# Side-chain edits in a minibinder against a Streptomyces DsbA family protein

The target was a DsbA family protein from *Streptomyces*.

Target sequence: MNDVTPPATARAVLEVWCELQCPDCRTALDDVRALRARYGDALDIQLRHFPLEKHQHALAAAQAAEEAWAQGQGWPYTEAVLARTEELGKRGEELLVEVAREMGLDAEEVDTALIDGRHLLIIDADEAEGRAIGVTGTPTYVIDGQRLDGGKSQEGLRARIEEIADRLLAG

Starting binder sequence: QPINLLKLTPEEIEREIEANAENRLRRLYKAKGRELTDFEIKFIEALATYRVAKRYENKKIEKEVREGQ

Predicted complex (target, then binder):
Amino acid sequence: MNDVTPPATARAVLEVWCELQCPDCRTALDDVRALRARYGDALDIQLRHFPLEKHQHALAAAQAAEEAWAQGQGWPYTEAVLARTEELGKRGEELLVEVAREMGLDAEEVDTALIDGRHLLIIDADEAEGRAIGVTGTPTYVIDGQRLDGGKSQEGLRARIEEIADRLLAG
Amino acid sequence: QPINLLKLTPEEIEREIEANAENRLRRLYKAKGRELTDFEIKFIEALATYRVAKRYENKKIEKEVREGQ
């Protein structure tokens, strides 16, 4: 689970509607890393779940990522799984548990989290909110109430995010 | 490969729910290492129903978006 309360010094929030079987979300990590490096703690970058029905293991990956967040390693786990999207498509939940084990998480608890639905309400709430604001695909960015649709063509997208973030943080 | 739930009869959807529940119950039993309580069984059965219903609604929404374009 992402920290749902931004740090007291954060001035802007960037939400990234994403799912871990999506190759475009893997590519988006480059932009996320660049934005994190540029803005530090001033920009709170939050993962919002939007598992696409066409990707068989996206929901399971969202459940595993939420468990990794509960165990304090949410972004590292998310990035590790995104780096292996083709393998996730082939191996499914076996990969999700294996990545957790490789990272030293409680992998048995990750496996149980895929079964007992403990994180589904958070994930379904993210999905519902995304649909309500017009998210139809991943990645989709929201900053200052502005939805910016991502994809393979990211030309100019990071620059627009930076323009908005710079304005918000200028105060 | 995900099954297109919109193409299933109500009886086939019910079988999908039963299969989902059976798979979750088998896996939860293995993870717990003990017999499941009646409450745990009922909860997993309700969860399976919820999940299949959610997948159906999501597929319906996807179809409506596609056909509205």

All structures and effects on binding described here were inferred by computation, not measured.

## 1. Ile44→Val and Asn58→His

In the binder's second helix, Ile44 grazed target Ile115, while Asn58 hydrogen-bonded to target Glu53 and Glu127. The Ile44→Val and Asn58→His substitutions were predicted to reduce affinity greatly relative to the starting design, which remained the running best. No reliable binding geometry emerged. Disturbed hydrogen bonds may have contributed, but the edits' effects could not be separated.

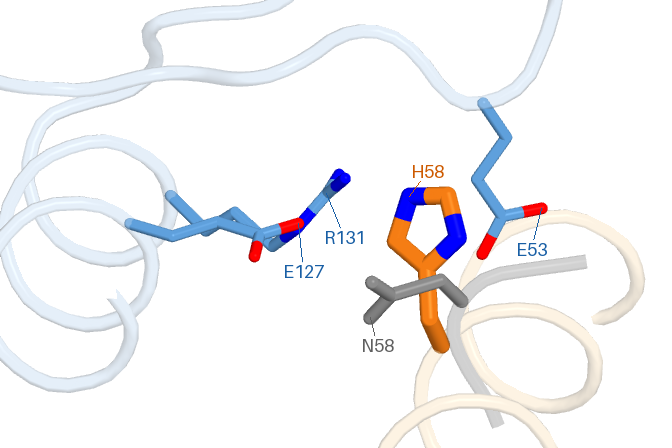
Asn58→His near target Glu53, Glu127 and Arg131, with the old side chain gray, the new one orange and target residues blue. Only one of the repeated predictions is pictured each time, with dashes for its possible hydrogen bonds; the text follows the consensus of the predictions, so the two can differ.

## 2. Pro2→Tyr and Asn58→Tyr

Tyrosines replaced binder Pro2, a loop residue that brushed target Lys54, and Asn58, the partner of the two target glutamates. The pair weakened predicted affinity. The binder could not be placed with confidence, so no contacts explained the loss.

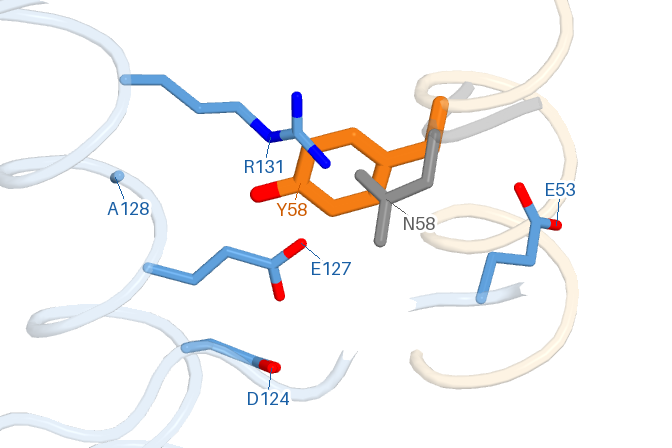
Asn58→Tyr near target Glu53, Asp124, Glu127 and Arg131.

## 3. Leu47→Trp and Asn58→Lys

Binder Leu47, in the second helix, rested against target Asp116 and Gly117. Following Leu47→Trp and replacement of the hydrogen-bonding Asn58 by lysine, the target was expected to be bound far worse than by the running best. The modelled complex was uncertain. Tryptophan may have been too bulky so near the target backbone, although the lysine could also have been responsible.

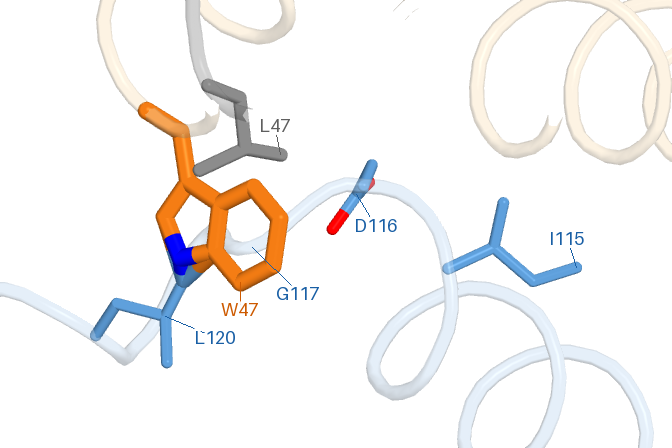
Leu47→Trp near target Ile115, Asp116, Gly117 and Leu120.

## 4. Arg27→His and Lys54→Arg

Arg27, in the binder's first helix, formed salt bridges with target Glu93 and Asp111 and leaned on Ile115. Binder Lys54, in the second, touched target Asp124 and paired with Glu127. Computed against the running best, the two edits were strongly negative for binding. No dependable pose resulted. Histidine, short and mostly uncharged, would plausibly lose both salt bridges, though its effect was not isolated.

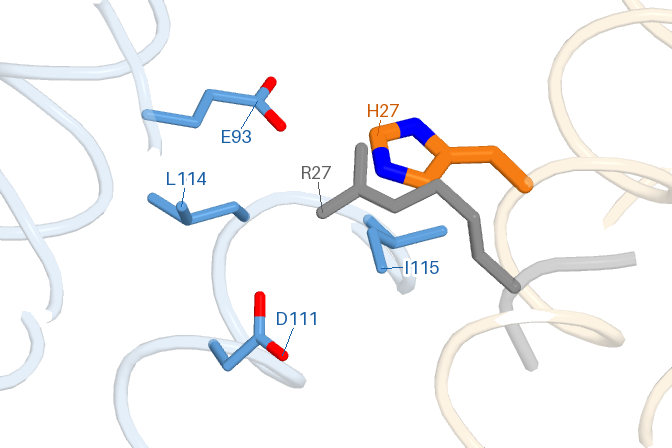
Arg27→His near target Glu93, Asp111, Leu114 and Ile115.

## 5. Phe43→Asp

Phe43, in the binder's second helix, made only glancing contact with target Asp116. Phe43→Asp was predicted to be beneficial for binding, and this design became the running best. The aspartate had no persistent partner on the target, so direct contacts did not explain the gain.

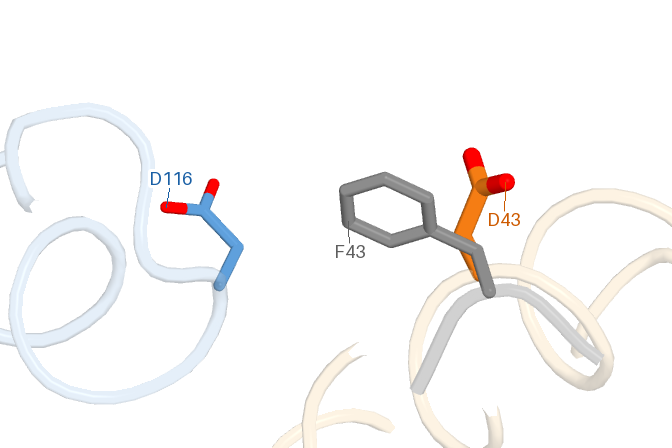
Phe43→Asp near target Asp116.

## 6. Lys54→Gln and Asn58→Tyr

In the new running best, binder Lys54 lay against target Asp124, and binder Asn58 hydrogen-bonded to target Glu127. With both edits made, recognition of the target was predicted to deteriorate. The glutamine hydrogen-bonded to Asp124, and the tyrosine lay against target Glu53 and Arg131, hydrogen-bonding to the latter. However, binder Glu62 lost its contact with Glu53. That loss, or removal of a positive charge beside acidic residues, may have outweighed the new bonds.

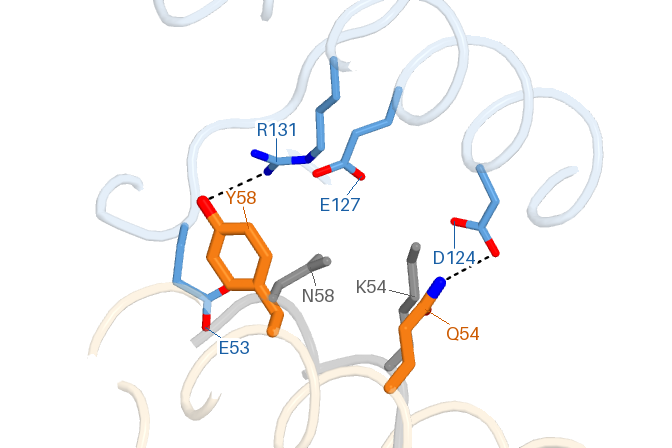
Asn58→Tyr and Lys54→Gln near target Glu53, Asp124, Glu127 and Arg131.

## 7. Ile61→Arg and Glu62→Asp

Late in the binder's second helix, Ile61 and Glu62 touched target Arg131 and Glu53, respectively. The substitutions were roughly neutral for predicted affinity and were not kept. Binder Arg61 still lay against Arg131, bringing like charges together, while Asp62 scarcely reached Glu53. Arginine's hydrocarbon stem may have stood in for isoleucine.

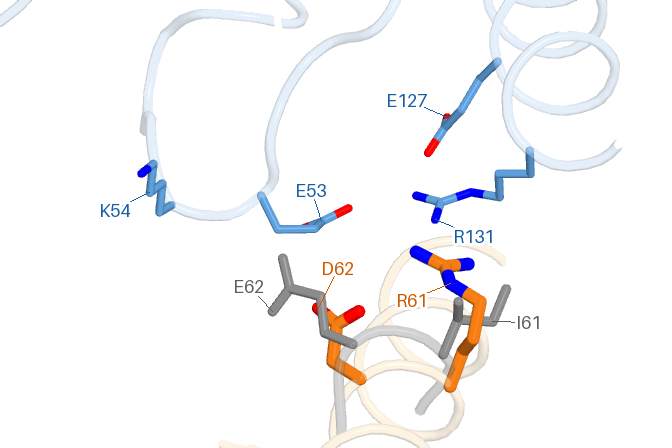
Ile61→Arg and Glu62→Asp near target Glu53, Lys54, Glu127 and Arg131.

## 8. Leu28→Tyr

Leu28, in the binder's first helix, made a hydrophobic contact with target Ile115. Leu28→Tyr alone sharply weakened predicted affinity. No trustworthy arrangement of the complex was found, and the large, polar-tipped ring probably fitted poorly where leucine had sat.

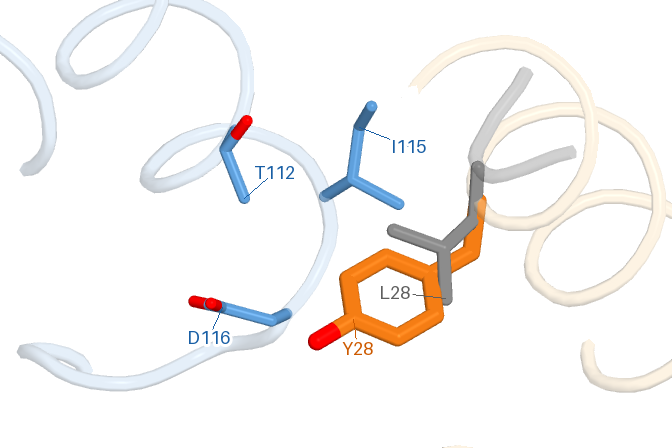
Leu28→Tyr near target Thr112, Ile115 and Asp116.

## 9. Arg24→Tyr

A helical turn earlier, binder Arg24 hydrogen-bonded to the backbone of target Ile115. Following Arg24→Tyr, the target was predicted to be bound much less well than by the running best. The binder's position was unresolved. A rigid ring presumably could not mimic the long, flexible arginine in reaching a backbone carbonyl.

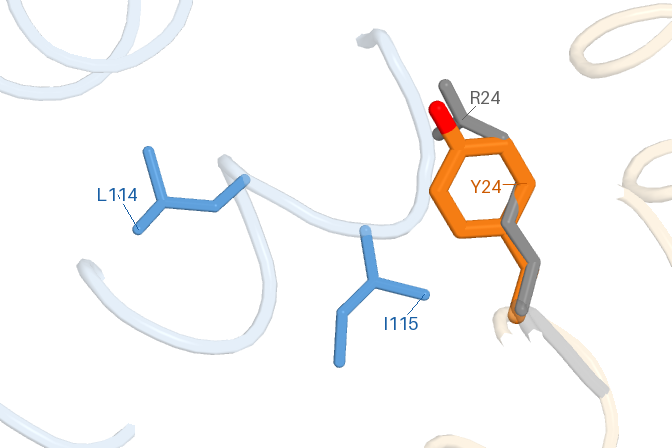
Arg24→Tyr, laid onto the earlier design's pose, near target Leu114 and Ile115.

## 10. Asn58→Met and Lys59→Gln

Binder Asn58 hydrogen-bonded to target Glu127, whereas its neighbour Lys59 had no lasting target contact. The computed outcome of editing both was positive for binding, and the design became the running best. The methionine lay along Glu127, and the glutamine nestled against target Glu53 with a hydrogen bond. This new contact may have compensated for the bond surrendered, but neither edit could be credited alone.

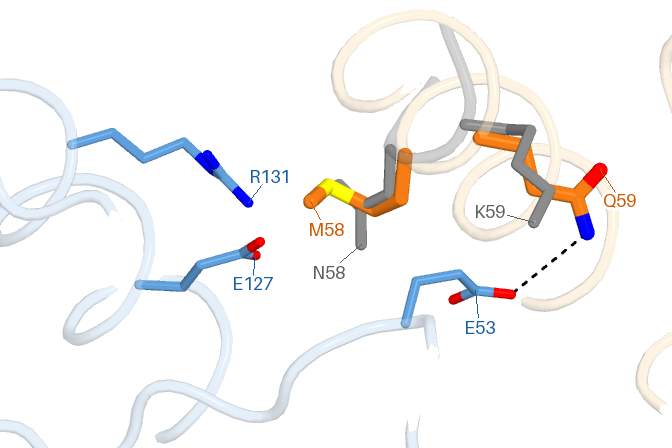
Asn58→Met and Lys59→Gln near target Glu53, Glu127 and Arg131.

## 11. Lys54→Arg and Arg55→Ser

Binder Lys54 and Arg55 formed salt bridges with target Glu127 and Glu53, respectively. Relative to the running best, the edits were predicted to be about neutral for binding, and they were set aside. Binder Arg54 paired with both target Asp124 and Glu127 and bonded to the Asp124 backbone, but Ser55 hardly met Glu53. A gain at one position may have cancelled a loss at the other.

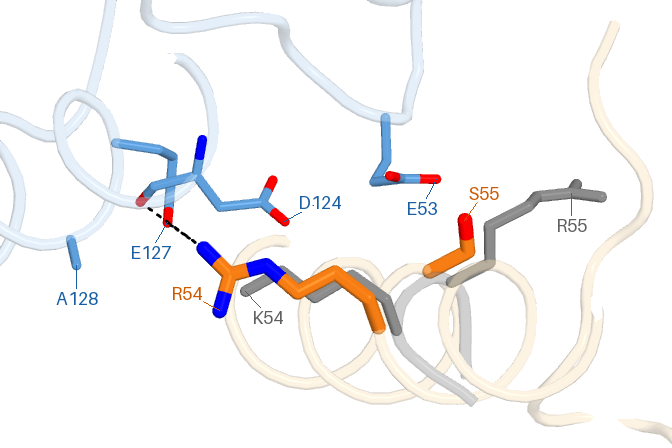
Lys54→Arg and Arg55→Ser near target Glu53, Asp124 and Glu127.

## 12. Arg55→Tyr

This edit replaced only binder Arg55, the salt-bridge partner of target Glu53. With tyrosine there, recognition was expected to deteriorate. The ring merely skimmed Glu53, which also lost its packing with binder Gln59 and its backbone hydrogen bond to binder Glu62. The cost thus seemed to extend to neighbouring contacts.

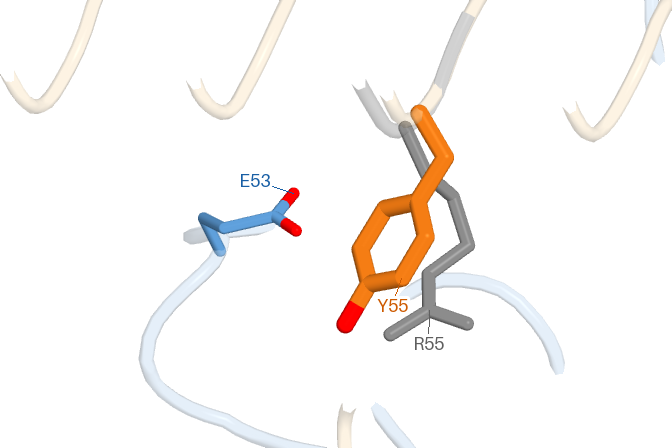
Arg55→Tyr near target Glu53.

## 13. Arg51→Leu

Arg51, in the binder's second helix, lay across target Leu59 and Leu120. The Arg51→Leu substitution was essentially neutral for predicted affinity, leaving the running best unchanged. Leucine kept only the Leu120 contact, while binder Arg24 gained a hydrogen bond to the target Leu114 backbone and binder Lys54 a salt bridge with target Asp124. A charge at position 51 appeared dispensable.

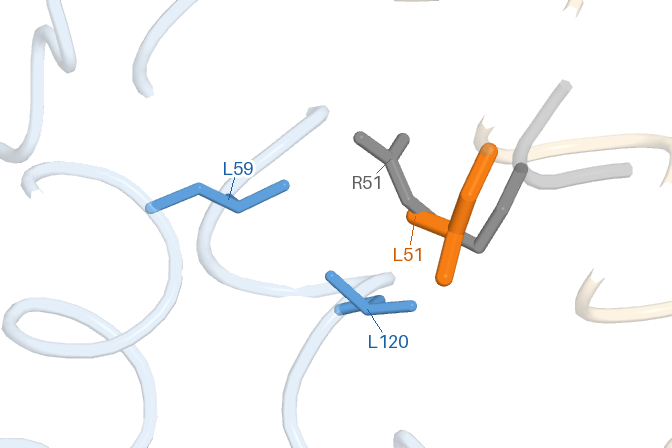
Arg51→Leu near target Leu59 and Leu120.

## 14. Arg51→Leu and Lys54→Arg

This design changed both binder Arg51, which touched the two target leucines, and binder Lys54, which paired with target Glu127. The combination improved predicted affinity and became the running best. Binder Arg54 bridged target Asp124 and Glu127 and touched Leu59, while binder Leu51 and Tyr50 met target Leu120. Binder Arg24 again reached the Leu114 backbone.

Since leucine alone had been neutral, Arg54 apparently made the difference in this setting. Removing the nearby Arg51 may have freed room for its broad guanidinium group, which can engage two carboxylates at once.

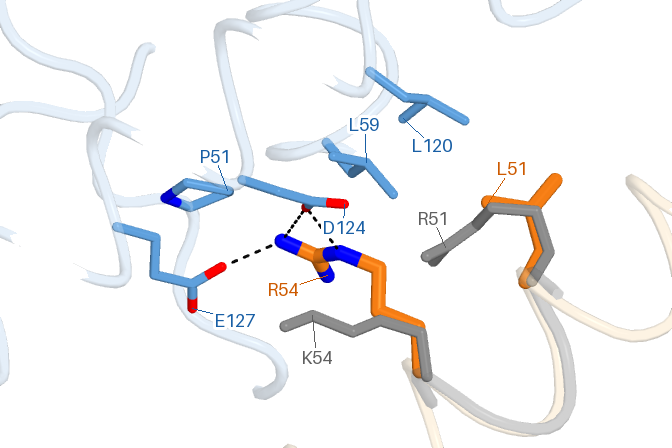
Lys54→Arg and Arg51→Leu near target Leu59, Leu120, Asp124 and Glu127.

## 15. Arg55→Ser and Met58→Asn

Binder Arg55 paired with target Glu53, and binder Met58 rested on target Glu53 and Glu127. Following both edits, the target was predicted to be bound better, and they were carried forward. The serine hydrogen-bonded to Glu53 and the restored asparagine to Glu127. Binder Arg54 added a salt bridge with Glu53 and binder Val65 met target Thr136, although binder Gln59 lost its hydrogen bond. The smaller side chains may have let Arg54 engage the whole acidic cluster.

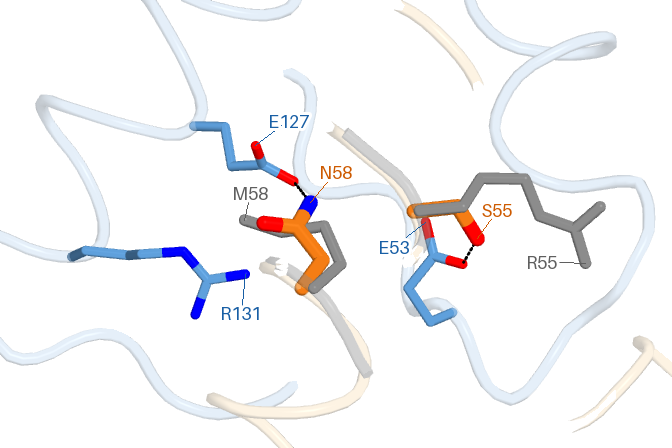
Met58→Asn and Arg55→Ser near target Glu53, Glu127 and Arg131.

## 16. Leu28→Val and Glu62→Asp

Binder Leu28 touched target Ile115. Binder Glu62 now lay against target Leu52 and Glu53 and hydrogen-bonded to the backbone of target Glu53 and Lys54. Computed against the running best, shortening both side chains was strongly negative for binding. Valine retained the Ile115 contact, but aspartate only brushed target Glu53 and Arg131. The lost backbone bonds were a plausible cause, yet Asp62 had been tolerated in design 7, and valine may have contributed.

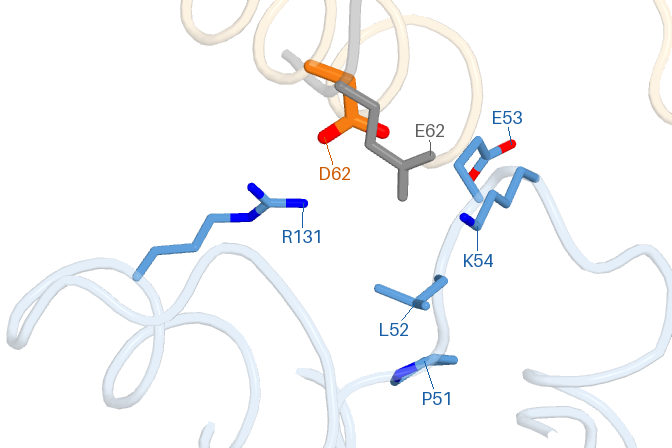
Glu62→Asp near target Leu52, Glu53, Lys54 and Arg131.

## 17. Glu62→Arg

This edit reversed the charge of binder Glu62, which held the backbone of that same target loop. Glu62→Arg was predicted to be detrimental to binding. The arginine touched only target Lys54, probably because it could not accept hydrogen bonds from backbone amides. Binder Gln59 regained its bond to target Glu53, but binder Gln1, Leu47 and Tyr50 lost contacts with target Gln56, Gly117 and Leu120, respectively.

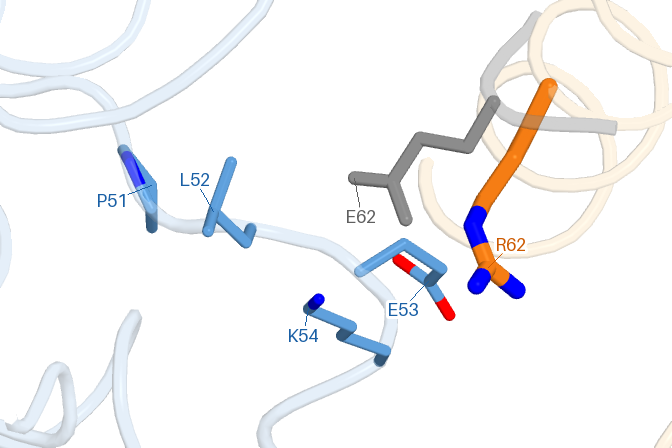
Glu62→Arg near target Pro51, Leu52, Glu53 and Lys54.

## The overall best design and the target's preferences

Design 15 was the best overall, with a confidently modelled interface and far better predicted binding than the start. It carried Phe43→Asp, Arg51→Leu, Lys54→Arg, Arg55→Ser and Lys59→Gln.

Final binder sequence: QPINLLKLTPEEIEREIEANAENRLRRLYKAKGRELTDFEIKDIEALATYLVARSYENQKIEKEVREGQ

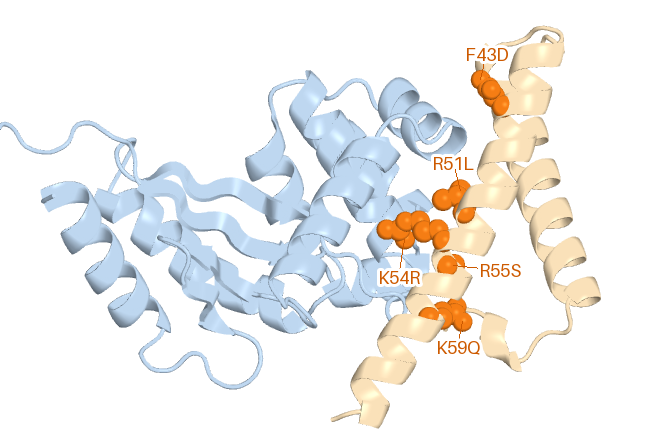
The final complex, with the target pale blue, the binder pale orange and side chains that differ from the start as orange spheres.

On the binder's first helix, the predictions favored Arg24 for bonding to the target backbone, Leu28 against target Ile115 and, less certainly, Arg27 between target Glu93 and Asp111. On the second, Leu47, Tyr50 and Leu51 supplied largely hydrophobic packing around target Gly117 and Leu120. Aspartate was preferred to phenylalanine at binder position 43, for reasons the contacts did not reveal.

Opposite the target's acidic Glu53, Asp124 and Glu127, the predictions favored binder Arg54 in combination with Leu51 and the neutral, polar Ser55, Asn58 and Gln59, although methionine was workable at 58. Binder position 62 was best served by a glutamate long enough to reach the target loop's backbone. The predictions argued against tyrosine at binder positions 24, 28 and 55 and arginine at 62. On the weaker evidence of paired edits, they also disfavored His27, Trp47, Gln54, the Val28–Asp62 combination, and histidine, lysine or tyrosine at 58.